Researcher: The target is a DUF6314 domain-containing protein from Pseudomonadota, possibly just one domain of it. What is the site like?

Modeller: It is mostly a face of beta strands, where arginines lie among small and hydrophobic residues, with glutamates in nearby loops.

Researcher: Here is the target sequence: MRDLRGFLEGAWRLRRRLEDRRGGRCGRFDGAAVFAPAGGELVYRERGVLRLGRYQGRAGRVYRYRFPAPGRADVAFEDGAAFHALDLGDGRCVVEHRCRDDIYRGRFHVAGPDAWQVVWLVAGPRKDQILTAGYQRVA

The binder is an antibody Fv, numbered sequentially along each chain, and it starts as: VH: EVQLQESGAELMKPGASVKISCKATGYTFTKYFLEWIKQRPGHSLEWIGEILPAIGLAYYNEKVKGKVTFTADASSNTAYMQLSSLTSEDSAVYYCARTDLYNSYWGQGTTLTVSS VL: DIELTQSPATLSVTPGDSVSLSCRASQSVKKKLHWYQQKSHESPRLLIKYANKLQSGIPSRFSGSGSGTDFTLSINSVETEDFGVYFCQQTNSLRYTFGGGTKLDIK

How does it sit?

Modeller: Heavy F33, heavy E50 and light Y96 gather around target R47. Heavy K31 pairs with target E9, and light K32 with target E78. All structures and binding effects here come from computation rather than measurement.

Researcher: What happens with heavy K31Y, L57Y and Y102H, plus light T91S?

Modeller: This mutant is predicted to improve binding and becomes the running best. Heavy Y31 trades the lysine's salt bridge to target E9 for a hydrogen bond, and its ring extends over target A36 and P37. Heavy Y57 lies against target R47 and G48, where leucine met G31 and A32. Heavy H102 gives up the tyrosine's hydrogen bonds to target E41 and R64, and light position 91 makes no lasting contact either way. The new rings may outweigh the losses, but no edit is isolated.

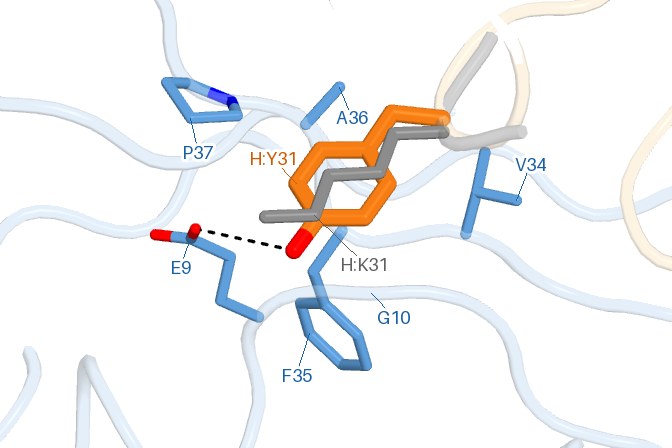
Heavy K31Y near target E9, G10, A36 and P37, with the old side chain gray, the new one orange and the target's residues blue. The close-ups each come from a single predicted structure, whose polar contacts are dashed; the discussion ignores those that don't recur across predictions.

Researcher: How about heavy Y32V, Y59S and L101W?

Modeller: They are predicted to impair binding severely, and the mutant cannot be placed reliably. In the running best, heavy Y32 rests on target A36 and hydrogen-bonds to the P37 backbone, heavy Y59 meets target R58, and heavy L101 meets target V43 and R64. Shrinking the tyrosines could leave gaps, while tryptophan could crowd its neighbours.

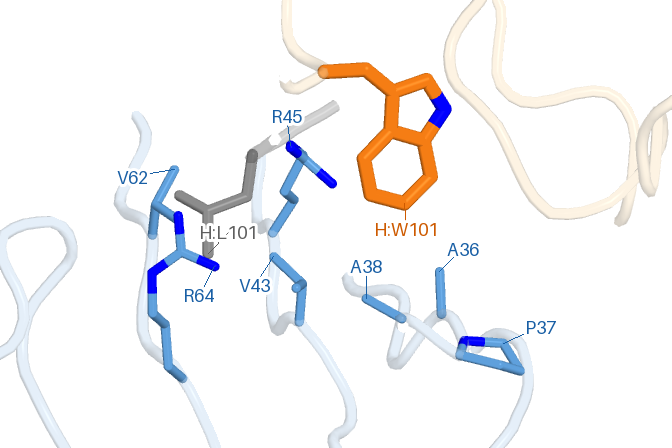
Heavy L101W with target V43, R45, V62 and R64.

Researcher: And heavy A54G with T99D?

Modeller: The pair is predicted to improve binding, so both edits carry forward. Their own contacts explain little: heavy position 54 only grazes target V138, and heavy position 99 target R45, before and after. Elsewhere, heavy E35 gains a salt bridge to target R47, and heavy W47 and E50 settle against target R58. Glycine's flexibility or the added negative charge may let the binder seat more closely.

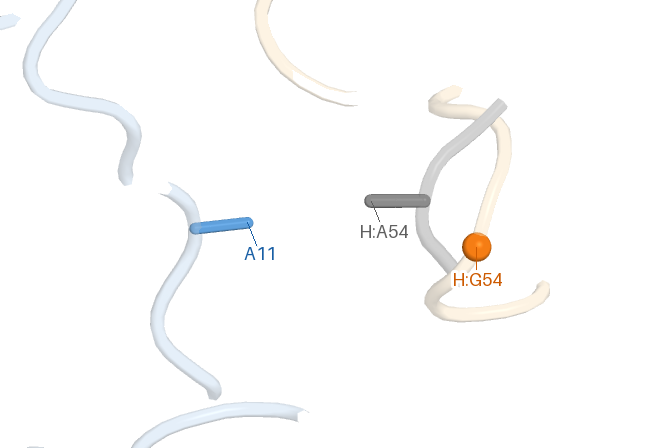
Heavy A54G beside target A11.

Researcher: What do heavy Y57M, light K32Q and light Y50I do?

Modeller: This combination is predicted to impair binding greatly, with no trustworthy bound structure. It removes the heavy Y57 ring from target R47 and G48. It also takes away the light K32 salt bridge and light Y50 hydrogen bond to target E78. Glutamine has no charge and isoleucine no hydroxyl, so a weaker hold on E78 is one plausible cause.

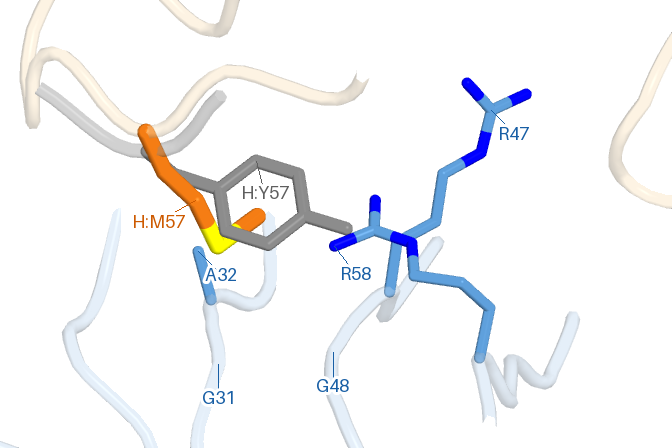
Heavy Y57M near target R47, G48 and R58.

Researcher: Suppose we take heavy Y31N and D100N.

Modeller: That mutant is predicted to impair binding sharply. Where heavy Y31 spanned target E9, G10, A36 and P37, the short asparagine reaches only G10. Heavy N100 loses the aspartate's faint contact with target R45. Heavy D99 and H102 now engage R45, but heavy E35 releases target R47 and heavy L101 leaves target V43 and R64. The new polar contacts apparently cannot make up for this.

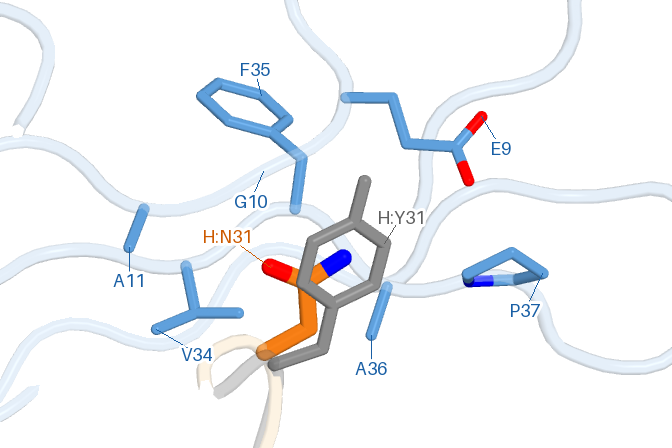
Heavy Y31N with target E9, G10, A36 and P37.

Researcher: What about heavy G54F alongside light Y96R?

Modeller: Together they are predicted to impair binding. Heavy F54 lies against target V138 and A139, more contact than glycine offered. However, light Y96 hydrogen-bonded to target R47, and arginine puts a positive charge beside it instead. Heavy A58 gains a backbone hydrogen bond to target R58, but heavy W47 and E50 lose their packing there, and heavy E35 loses target R47. Repulsion is a reasonable suspect, though the phenylalanine could contribute.

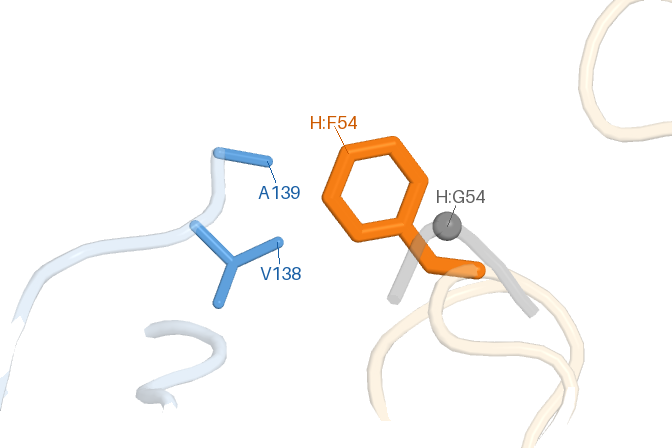
Heavy G54F next to target V138 and A139.

Researcher: How does heavy L52Y fare by itself?

Modeller: It is predicted to impair binding. Tyrosine keeps the leucine's contact with target V34 and adds A32, but its neighbours shift. Heavy I55 moves from target A11 toward R13, heavy Y57 loses target R47, and heavy Y59 loses target V49. The ring seems too bulky to fit without disturbing the loop.

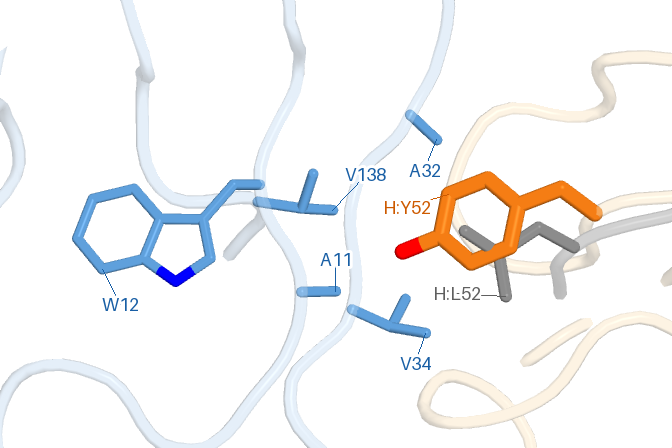
Heavy L52Y with target A32 and V34.

Researcher: And heavy Y31M with light Y50T?

Modeller: These edits are predicted to impair binding markedly, and where the mutant would sit is uncertain. Methionine lacks the flat ring that heavy Y31 laid across target E9, G10, A36 and P37. Threonine is probably too short to replace the light Y50 hydrogen bond and packing at target E78. Either loss could be responsible.

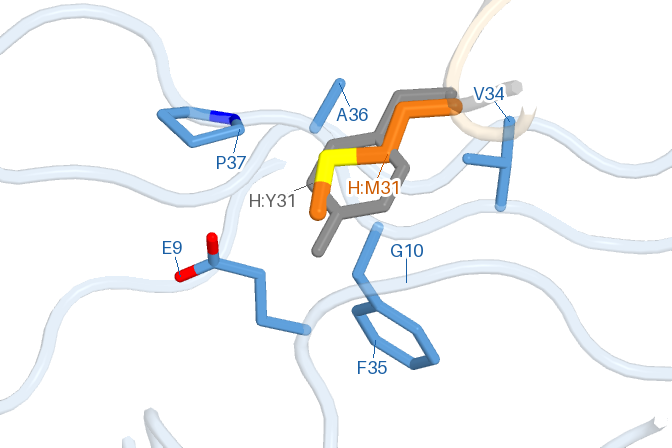
Heavy Y31M near target E9, G10, A36 and P37.

Researcher: What follows from heavy F33R, E50P, L52M and Y59R?

Modeller: The set is predicted to impair binding drastically, leaving no dependable arrangement to inspect. Beforehand, heavy F33 lies against target R47, heavy E50 pairs with target R47 and R58, heavy L52 touches target V34, and heavy Y59 covers target V49 and R58. Removing an acid and adding arginines opposite an already positive patch probably causes repulsion, and proline may distort the binder's backbone.

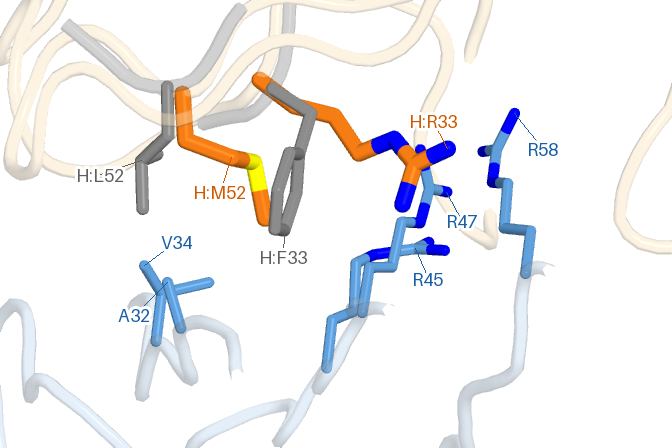
Heavy F33R and L52M, laid onto the earlier design's pose, with target V34, R45, R47 and R58.

Researcher: What if the only edit is heavy F33L?

Modeller: Even alone, it is predicted to impair binding strongly. Leucine still touches target R47 and also meets R45. Yet the heavy E35 salt bridge to R47 disappears, as does the packing of heavy W47 and E50 against target R58. A flat aromatic ring suits an arginine's planar end, and may hold R47 where its other partners can reach it.

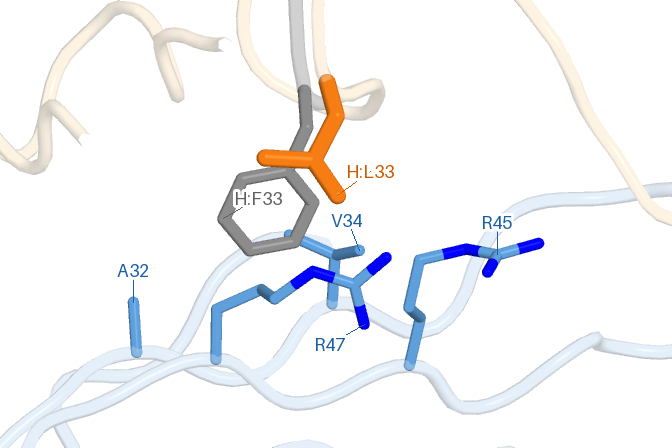
Heavy F33L beside target R45 and R47.

Researcher: How do heavy D100Q and L101H compare?

Modeller: Relative to the running best, they are predicted to impair binding. Heavy Q100 drops the aspartate's slight contact with target R45. Heavy H101 hydrogen-bonds to R45 but abandons the leucine's contacts with target V43, R64 and E78. Heavy F33 picks up target V34, while heavy Y32 loses its bond to target P37 and heavy E50 its packing against target R58. The lost charge, the lost hydrophobic packing or both could matter.

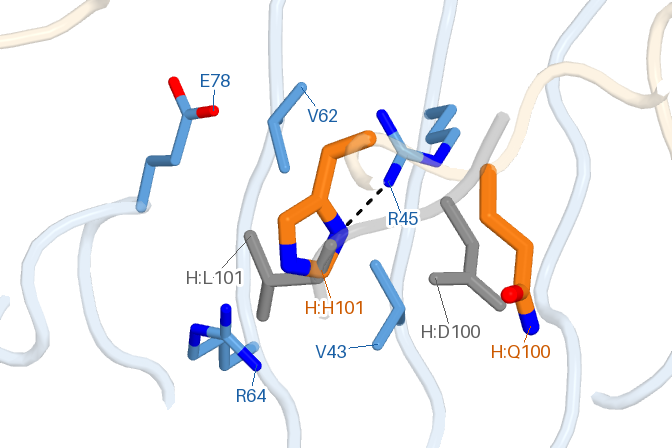
Heavy L101H and D100Q with target V43, R45, R64 and E78.

Researcher: What does heavy I55E do?

Modeller: This edit is predicted to improve binding and joins the running best. Isoleucine touched target A11, A32 and V138, with a backbone hydrogen bond to R13. Glutamate forms a salt bridge with R13 while staying against A32 and V138. That charge pairing likely explains the gain, even though heavy Y32 loses its hydrogen bond to the target P37 backbone.

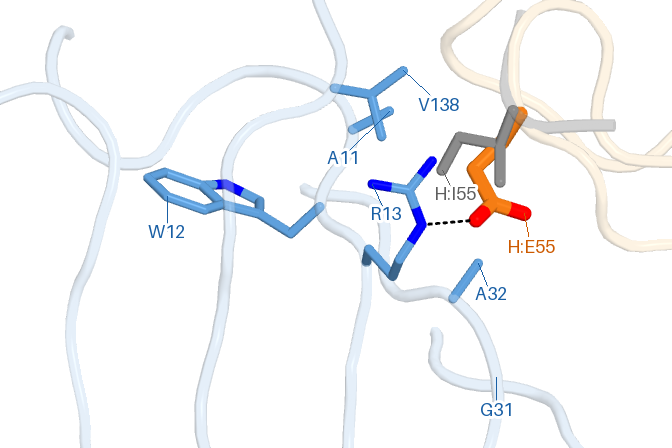
Heavy I55E near target R13, A32 and V138.

Researcher: And heavy Y31F and D99E, with light R95L?

Modeller: The mutant is predicted to improve binding and takes over as the running best. Heavy F31 loses the hydrogen bond to target E9 and the contact with A36, but still covers E9, G10 and P37, suggesting the ring matters more than the hydroxyl. Heavy E99 brushes target R47 as well as R45. Light L95 only skims target R58, as arginine did, but removes a like charge. Better electrostatics may help, though the credit cannot be divided.

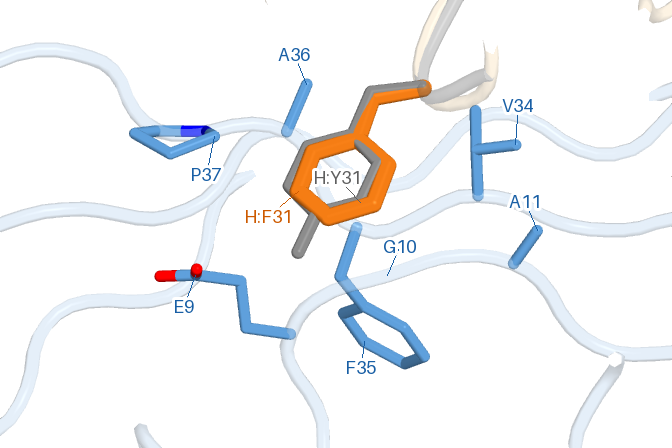
Heavy Y31F with target E9, G10, A36 and P37.

Researcher: What about heavy D100Y?

Modeller: It is predicted to impair binding substantially. Heavy D100 makes a backbone hydrogen bond to target R45. Tyrosine instead lies against target V43 and R45 and hydrogen-bonds to the P37 backbone, while heavy L101 loses target R64. Bulk may displace the loop, and lost negative charge may also count, which would fit the asparagine and glutamine mutants.

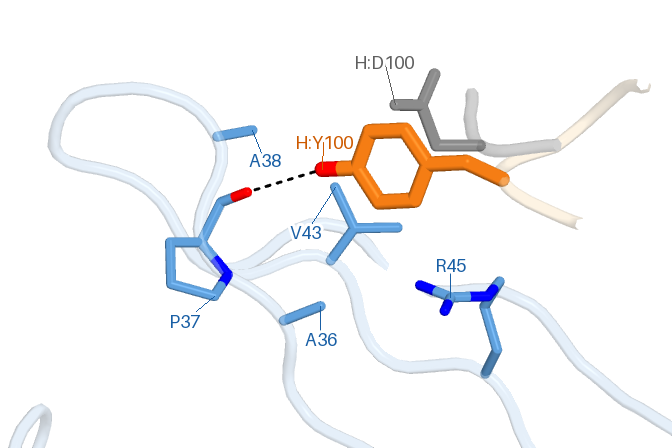
Heavy D100Y near target P37, V43 and R45.

Researcher: Which design is best overall?

Modeller: The one carrying heavy K31F, A54G, I55E, L57Y, T99E and Y102H, with light T91S and R95L. Its modelled interface is confident, and it is predicted to improve binding greatly over the start.

Its sequence is: VH: EVQLQESGAELMKPGASVKISCKATGYTFTFYFLEWIKQRPGHSLEWIGEILPGEGYAYYNEKVKGKVTFTADASSNTAYMQLSSLTSEDSAVYYCAREDLHNSYWGQGTTLTVSS VL: DIELTQSPATLSVTPGDSVSLSCRASQSVKKKLHWYQQKSHESPRLLIKYANKLQSGIPSRFSGSGSGTDFTLSINSVETEDFGVYFCQQSNSLLYTFGGGTKLDIK

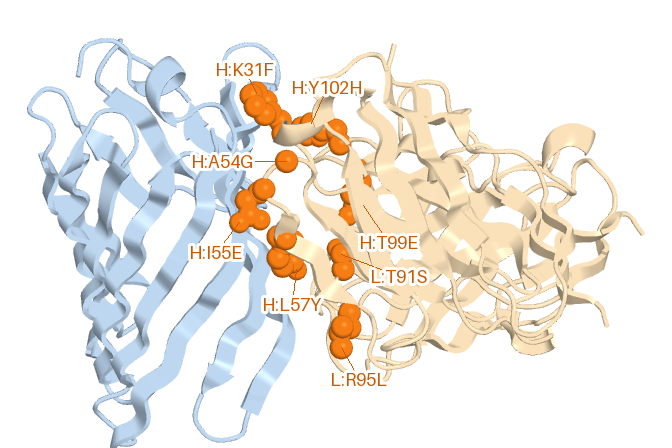
The whole final complex, with the target pale blue, the binder pale orange and side chains that differ from the start as orange spheres.

Researcher: So what does this target want from a binder?

Modeller: The predictions favor acids and aromatic rings around its arginines. Target R47 and R58 form the centre, met by heavy E35 and E50, the rings of heavy F33, W47, Y57 and Y59, and light L94 and Y96. Target R13 suits glutamate at heavy 55, and target R45 suits aspartate at heavy 100.

Around that centre, they favor a ring at heavy 31 over target G10 and P37, leucine at heavy 52 against target V34, and heavy L101 by target R64. Light K32 and Y50 appear worth keeping for target E78, although they change only alongside other edits.

They disfavor positive charge facing the arginines, leucine in place of heavy F33, and tyrosine at heavy 52 or 100, where extra contacts come at the expense of neighbouring ones.